The target is a transcription regulator AsnC/Lrp ligand binding domain-containing protein from Nitrososphaerota.

Target sequence: MSKAFVAIHCETGKESQVIRKLTEIKGIKNVTGVLGLYDVIVEVESSDSMTLEQAVTGYIRKVPHVLSTMTLIVV

Starting minibinder: MSLEEAAERLARRIREVLKDVEIEPIPVERDLEGNSITLVVTKDGEPILLARFRERDGRVDIEIAANVSEEEVERLLEAKREIEAQ

Predicted starting complex, target first:
């Protein structure tokens, strides 16, 4: 199993909507609001049906109001 | 060792290993795995390292995710092992 933390930058005022959608994605957990350049940090684990890459490019970046992401891989 | 103490110790080692960084501790979130502390390490406003601390069987478990050099990763993993051993 691979794990990553993904920092997510959202449209101002849409953070709650983004968080709600993120909680629907398999393999994403521990969604945390933060302050600074990024608004939300999520923990992503690979699964039998979803890889880390599929989660980021296939699902997270397609959530409405997500402006950018940055992925840090657990070492 | 407590989660808070472990986070303080790793933060000191991070400052020794990585130059010109800011470290922001994120207060504990409760999830299915229990309480945790997260350190967010940024350089020029960009996250370059995240460390998550959880308590497992009376011991601290540390996960590090980082976009830094191999040498820096190895030094930080050594610090992680030292802290987890206590």
């Amino acid at each position: 199993m691979s794990k990553a933390f993904v920092a997510i930058h959202c449209e101002t005022g849409k953070e709650s909507q983004v968080i709600r959608k993120l909680t629907e994605i398999k393999g994403i957990k521990n969604v945390t609001g933060v302050l600074g350049l990024y608004d939300v940090i999520v923990e992503v684990e690979s699964s039998d049906s979803m890889t880390l890459e599929q989660a980021v490019t296939g699902y997270i970046r397609k959530v409405p109001h997500v402006l950018s992401t940055m992925t840090l891989i657990v070492v | 060792m407590s989660l808070e103490e472990a986070a303080e110790r790793l933060a000191r080692r991070i400052r020794e290993v990585l130059k010109d960084v800011e470290i922001e501790p994120i207060p504990v979130e409760r999830d299915l795995e229990g309480n945790s502390i997260t350190l967010v390490v940024t350089k020029d406003g960009e996250p370059i390292l995240l460390a998550r601390f959880r308590e497992r069987d009376g011991r601290v478990d540390i996960e590090i995710a980082a976009n830094v050099s191999e040498e820096e990763v190895e030094r930080l993993l050594e610090a992680k092992r030292e802290i987890e051993a206590q």

All structures and binding outcomes here are computed predictions, not measurements.

## Candidate 1: position 31

Substituting D to A at position 31 leaves predicted affinity about unchanged. In a binder loop, D31 rests against target N30, whereas alanine finds no steady partner, so this contact appears to contribute little. The starting design remains the baseline.

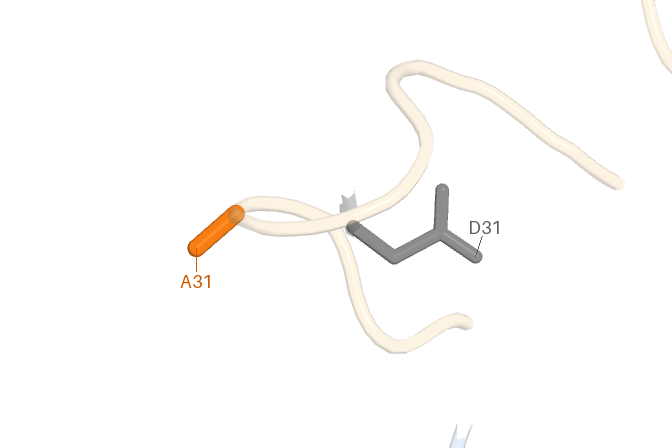
D to A at position 31, with the old binder overlaid on the new pose and the old side chain gray, the new orange and target residues blue, though none is close enough to draw here. Only one of the repeated predictions is pictured each time, with dashes for its possible hydrogen bonds; the description keeps to bonds found in a majority of the models.

## Candidate 2: positions 33 and 65

When E to D at position 33 and A to F at position 65 enter the baseline, predicted binding declines. The binder's loop residue E33 forms a salt bridge with target K29, and A65, on its fourth strand, lies against target F5, L72, I73 and V74. The candidate has no reliable pose, so a shortened acid and a crowding ring are both only possible causes. Neither is kept.

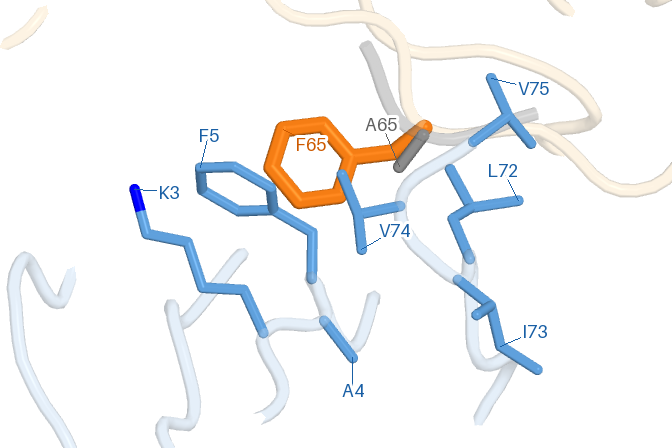
A to F at position 65, with target F5, L72, I73 and V74.

## Candidate 3: positions 64 and 65

With I to F at position 64 and A to M at position 65, the candidate is predicted to be a much weaker binder. In the baseline, binder I64 contacts target V75 and shares a backbone hydrogen bond with it. Enlarging adjacent residues may disturb this strand's fit, but the pose is too uncertain to tell. Both are dropped.

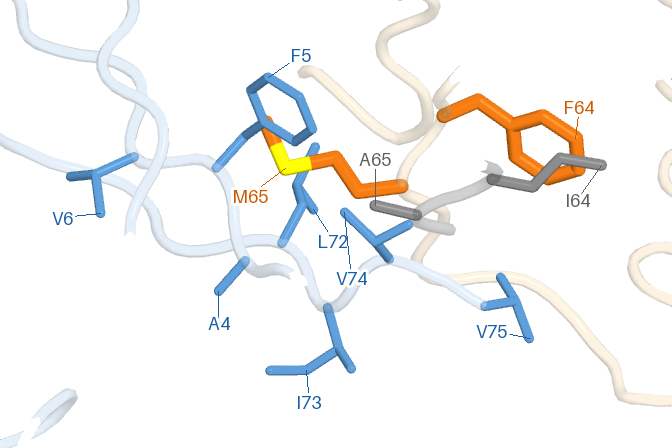
I to F at position 64 and A to M at position 65, with target F5, L72 and V75.

## Candidate 4: position 64

On its own, I to F at position 64 lowers predicted affinity. Binder F64 retains both the hydrogen bond and the packing with target V75, so the contacts do not explain the decline. The larger loss in candidate 3 suggests that methionine at binder position 65 carries a further cost. The baseline stands.

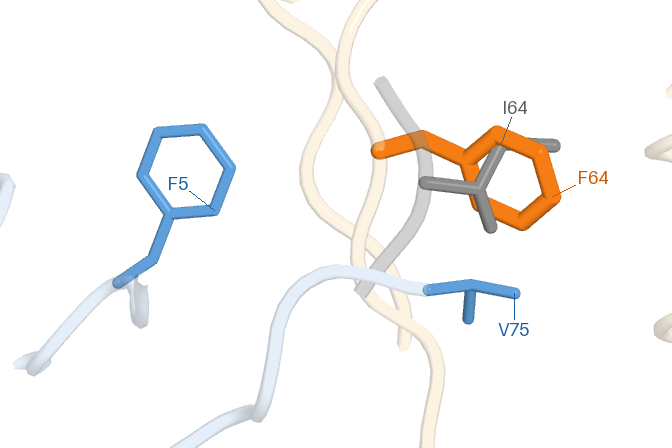
I to F at position 64, with target F5 and V75.

## Candidate 5: position 50

When L to I at position 50 is introduced, modelled binding improves. On the binder's third strand, leucine contacts target F5 and I41, and isoleucine extends this to L72. Its branching near the backbone favors strands and probably fits this hydrophobic patch better. Binder E33 also gains a hydrogen bond to target N30. This candidate becomes the baseline.

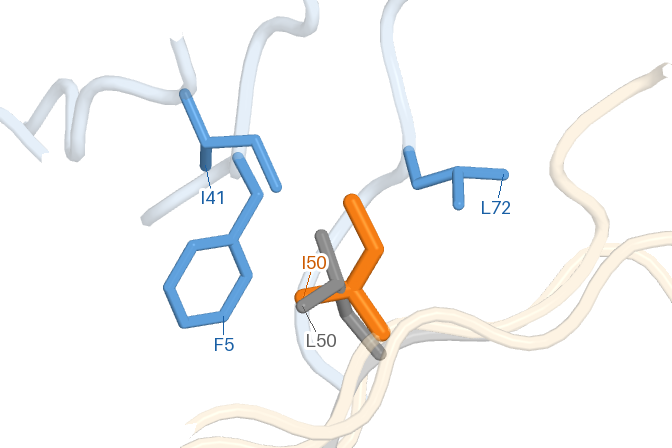
L to I at position 50, with target F5, I41 and L72.

## Candidate 6: position 47

The variant with P to L at position 47 is predicted to bind more strongly. Also on the binder's third strand, proline touches target Y38 and M70, while leucine additionally reaches L72, plausibly burying more nonpolar surface. Elsewhere, binder R54 gains a hydrogen bond to target N30. The substitution is carried forward.

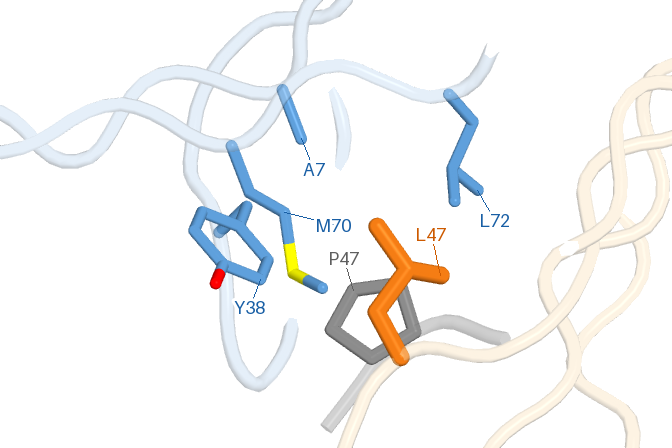
P to L at position 47, with target A7, Y38, M70 and L72.

## Candidate 7: positions 25 and 42

Together, P to R at position 25 and T to D at position 42 raise predicted affinity. Position 25, on the binder's first strand, has no steady contact before or after, and position 42, on the second, still only grazes target L37.

The benefit may be indirect. Binder E24 now lies against target L35 and hydrogen bonds to its backbone, and binder I26 meets target T32, although the hydrogen bonds from binder R52 and R54 to target N30 disappear. Neither substitution can be credited alone, and both join the baseline.

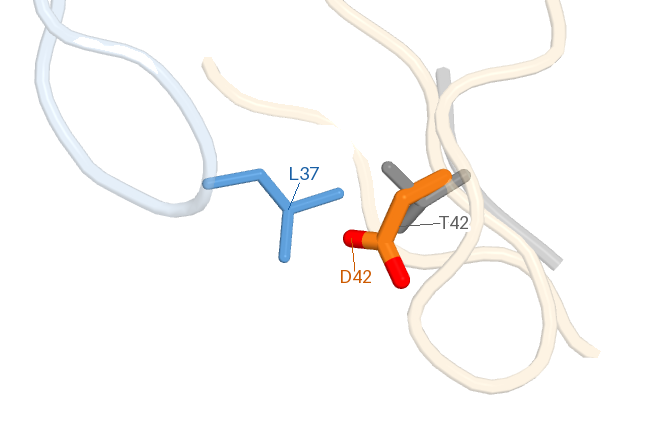
T to D at position 42, with target L37.

## Candidate 8: position 52

When R to L at position 52 is introduced, predicted binding falls sharply. From the binder's third strand, R52 lies against target F5, hydrogen bonds to T32 and forms a salt bridge with E43. Leucine keeps only the F5 contact, and the bridge between binder E33 and target K29 also disappears. In this setting the polar losses seem to go uncompensated, and R52 stays.

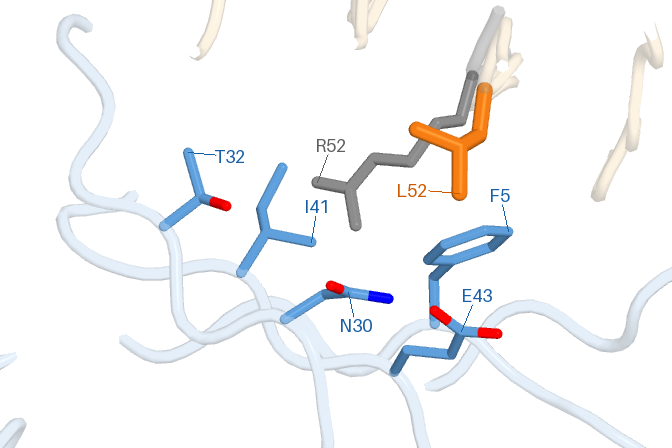
R to L at position 52, with target F5, T32 and E43.

## Candidate 9: positions 27, 44 and 52

Combining P to S at position 27, D to E at position 44 and R to L at position 52 gives a much weaker predicted binder. Neither position 27, on the binder's first strand, nor position 44, in a loop, engages the target steadily before or after. Binder L52 again contacts only target F5, and the same salt bridges are lost. The baseline is unchanged.

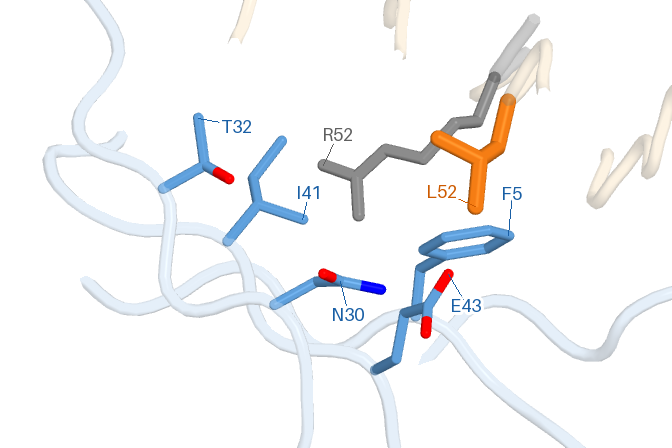
R to L at position 52, with target F5, N30, T32 and E43.

## Candidate 10: position 77

Substituting L to F at position 77 greatly lowers predicted affinity. L77, on the binder's second helix, sits against target V75. Phenylalanine loses that contact, and binder I64 also stops packing with V75, suggesting that the rigid ring disrupts the site holding the target's terminal valine. Leucine is retained.

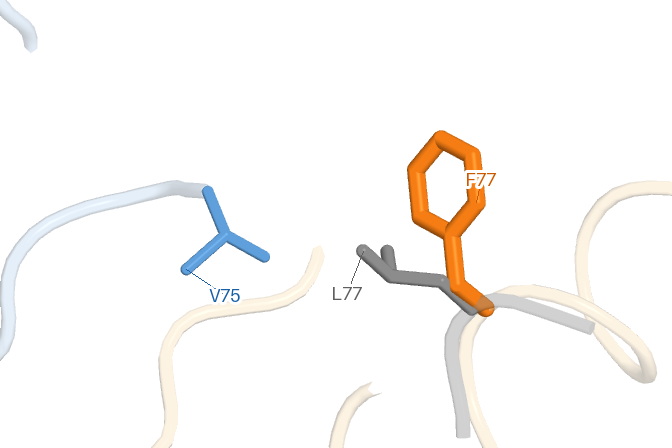
L to F at position 77, with target V75.

## Candidate 11: positions 2, 50 and 65

When S to T at position 2, I to F at position 50 and A to N at position 65 are introduced, modelled binding drops steeply. Binder S2 is a loop residue without a steady contact, whereas I50 and A65 both face target F5 and L72. Added bulk or polarity may suit that patch poorly, but no dependable pose emerges to test this. None is kept.

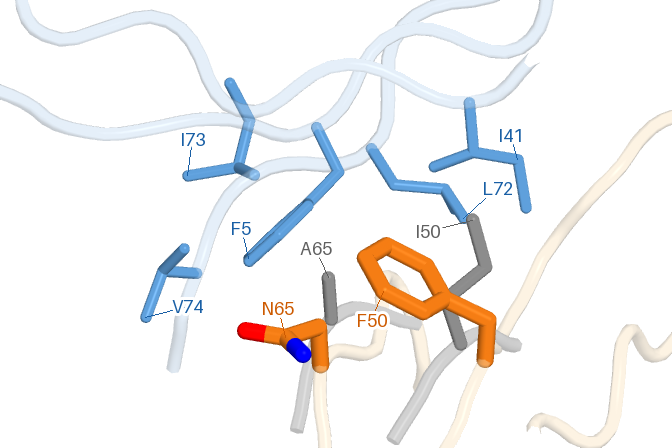
I to F at position 50 and A to N at position 65, with target F5, I41 and L72.

## Candidate 12: positions 40 and 49

With V to F at position 40 and L to M at position 49, the candidate is expected to bind more weakly. On the binder's second strand, phenylalanine makes fuller contact with target V34 and I41 than valine does, while position 49 still just brushes target L72. However, binder E24 loses target L35 and binder I26 loses target T32, so the local gain may cost contact along the first strand. The baseline stands.

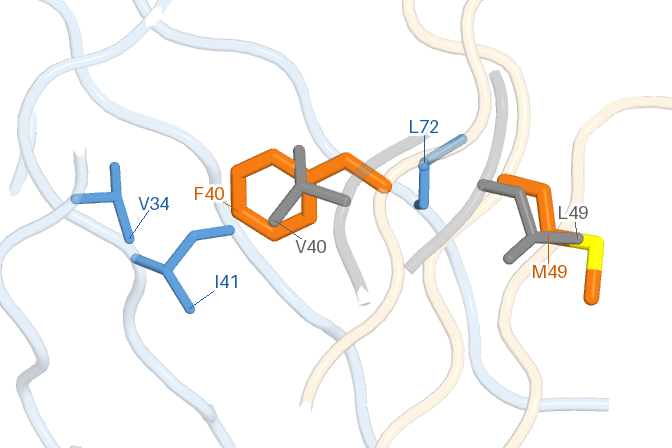
V to F at position 40 and L to M at position 49, with target V34, I41 and L72.

## Candidate 13: positions 47 and 54

Together, L to E at position 47 and R to K at position 54 greatly reduce predicted affinity. Binder E47 keeps target Y38 but trades L72 for M70, placing a charge on a largely nonpolar surface. Along the same strand, K54 preserves the salt bridge to target E43 but comes near the like-charged target K3. Either could be costly, and both are dropped.

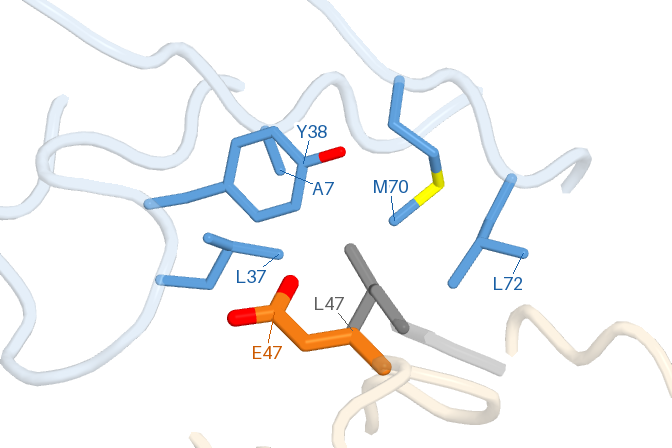
L to E at position 47, with target Y38, M70 and L72.

## Candidate 14: position 48

When I to T at position 48 is introduced, predicted binding holds about steady. Either residue on the binder's third strand makes only marginal contact with target L72, which probably explains the tolerance for a polar group. The baseline keeps I48.

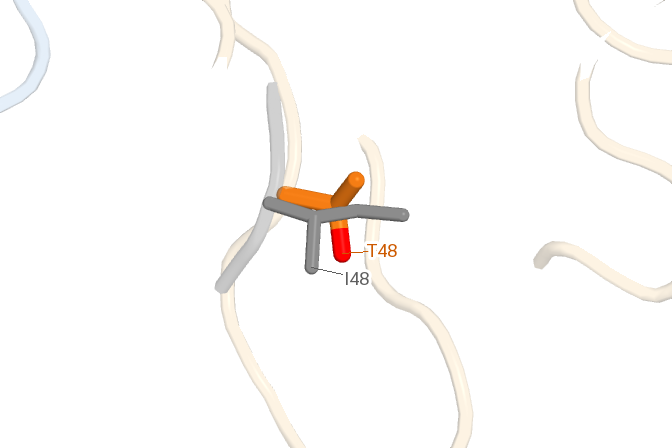
I to T at position 48, with no target residue close enough to draw.

## Candidate 15: positions 27, 52 and 55

The variant with P to S at position 27, R to L at position 52 and E to M at position 55 is a stronger predicted binder. Unlike the proline, binder S27 contacts target L35 and hydrogen bonds to its backbone. Binder R25 now meets target L35 and G36, and binder E29 meets target G33, while binder E24 loses L35. Binder L52 gives up arginine's polar bonds but rests on target F5 and N30.

The new first-strand contacts may offset those losses. Yet candidate 9 also contains S27 and L52, differing only at binder positions 44 and 55. Position 55, on the third strand, has no steady contact as either residue, so direct contacts there cannot explain the reversal. All three substitutions enter the baseline.

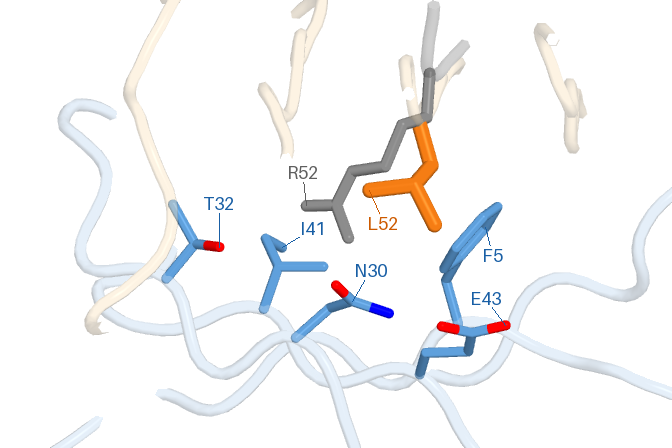
R to L at position 52, with target F5, N30, T32 and E43.

## Candidate 16: position 36

Substituting S to T at position 36 has little effect on predicted affinity. The binder's loop serine hydrogen bonds to target N30, which threonine only skims. Binder L32 also loses its backbone bond to target V31, while binder A65 gains contact with target V74. These loop contacts appear dispensable or compensated, and S36 stays.

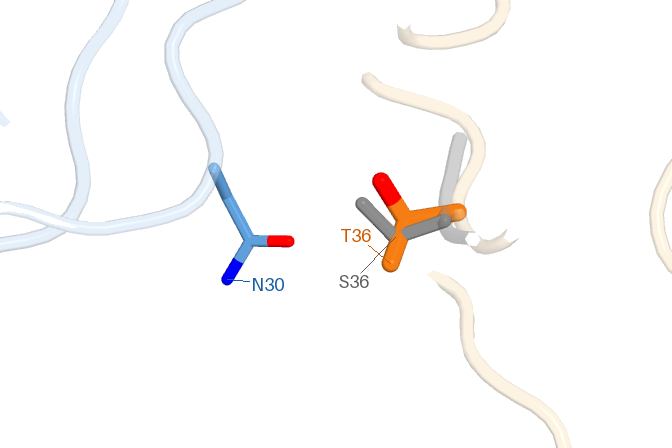
S to T at position 36, with target N30.

## Candidate 17: positions 40, 48 and 73

When V to M at position 40, I to V at position 48 and V to L at position 73 are introduced, predicted binding declines steeply. Each keeps its target partners: V34 and I41 for position 40, marginally L72 for position 48, and V75 for position 73 on the second helix. However, binder R25 and S27 lose their hold on target L35, perhaps because larger side chains shift the fit. The responsible substitution is unresolved, and none is kept.

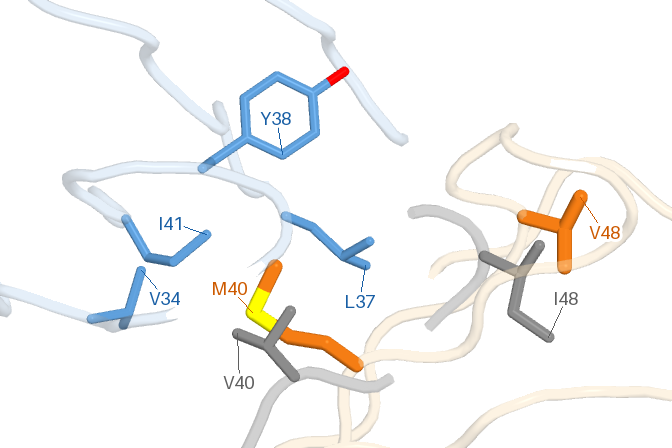
V to M at position 40 and I to V at position 48, with target V34, L37, Y38 and I41.

## Candidate 18: position 63

With E to Q at position 63, the candidate is predicted to be a far weaker binder. E63, on the binder's fourth strand, forms a salt bridge with target K3 despite lying near target E43. Neutral glutamine only grazes both, and binder R25 and S27 again lose target L35. The attraction to K3 seems to outweigh any repulsion from E43, and glutamate is retained.

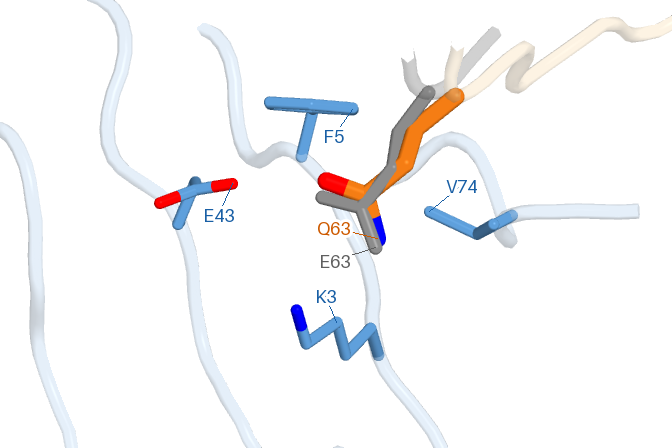
E to Q at position 63, with target K3, F5, E43 and V74.

## The resulting design

Candidate 15 is the best overall, with a confidently modelled interface and much stronger predicted binding than the start. It carries R25, S27, D42, L47, I50, L52 and M55.

Final sequence: MSLEEAAERLARRIREVLKDVEIERISVERDLEGNSITLVVDKDGELILIALFRMRDGRVDIEIAANVSEEEVERLLEAKREIEAQ

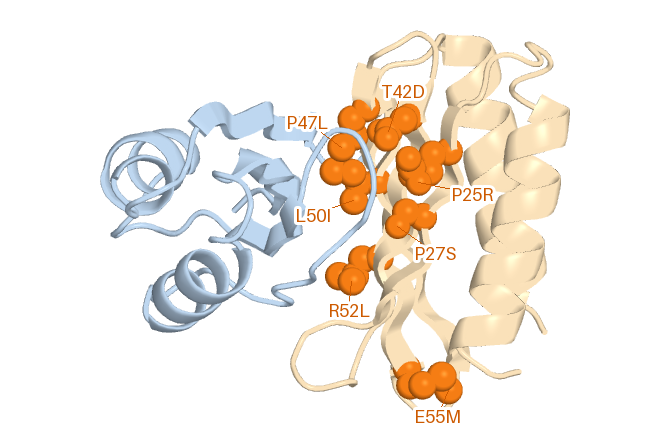
The final complex, with the target pale blue, the binder pale orange and side chains that differ from the start as orange spheres.

## What the predictions favor

Against the target's hydrophobic surface of F5, Y38, I41, M70 and L72, the predictions favor aliphatic residues: leucine at binder position 47, isoleucine at 50 and a small alanine at 65. Every candidate enlarging position 65 loses a reliable pose, though each carries other substitutions. Target V75 is best served by binder I64, with its backbone hydrogen bond, and by V73 and L77. Phenylalanine is disfavored at both 64 and 77.

Among charged contacts, the predictions favor an acid at binder position 63 for target K3, and the best design keeps binder R54 paired with target E43. Replacing binder R52 with leucine is costly except in the combination with S27 and M55.

At the target's L35 and G36 loop, the favored arrangement uses binder R25 for packing and S27 for a hydrogen bond to the backbone. Both candidates with a larger residue at binder position 40 lose contact with this loop, so valine is the safer choice there. Binder positions 31, 36 and 48 tolerate the substitutions tried, with no predicted gain.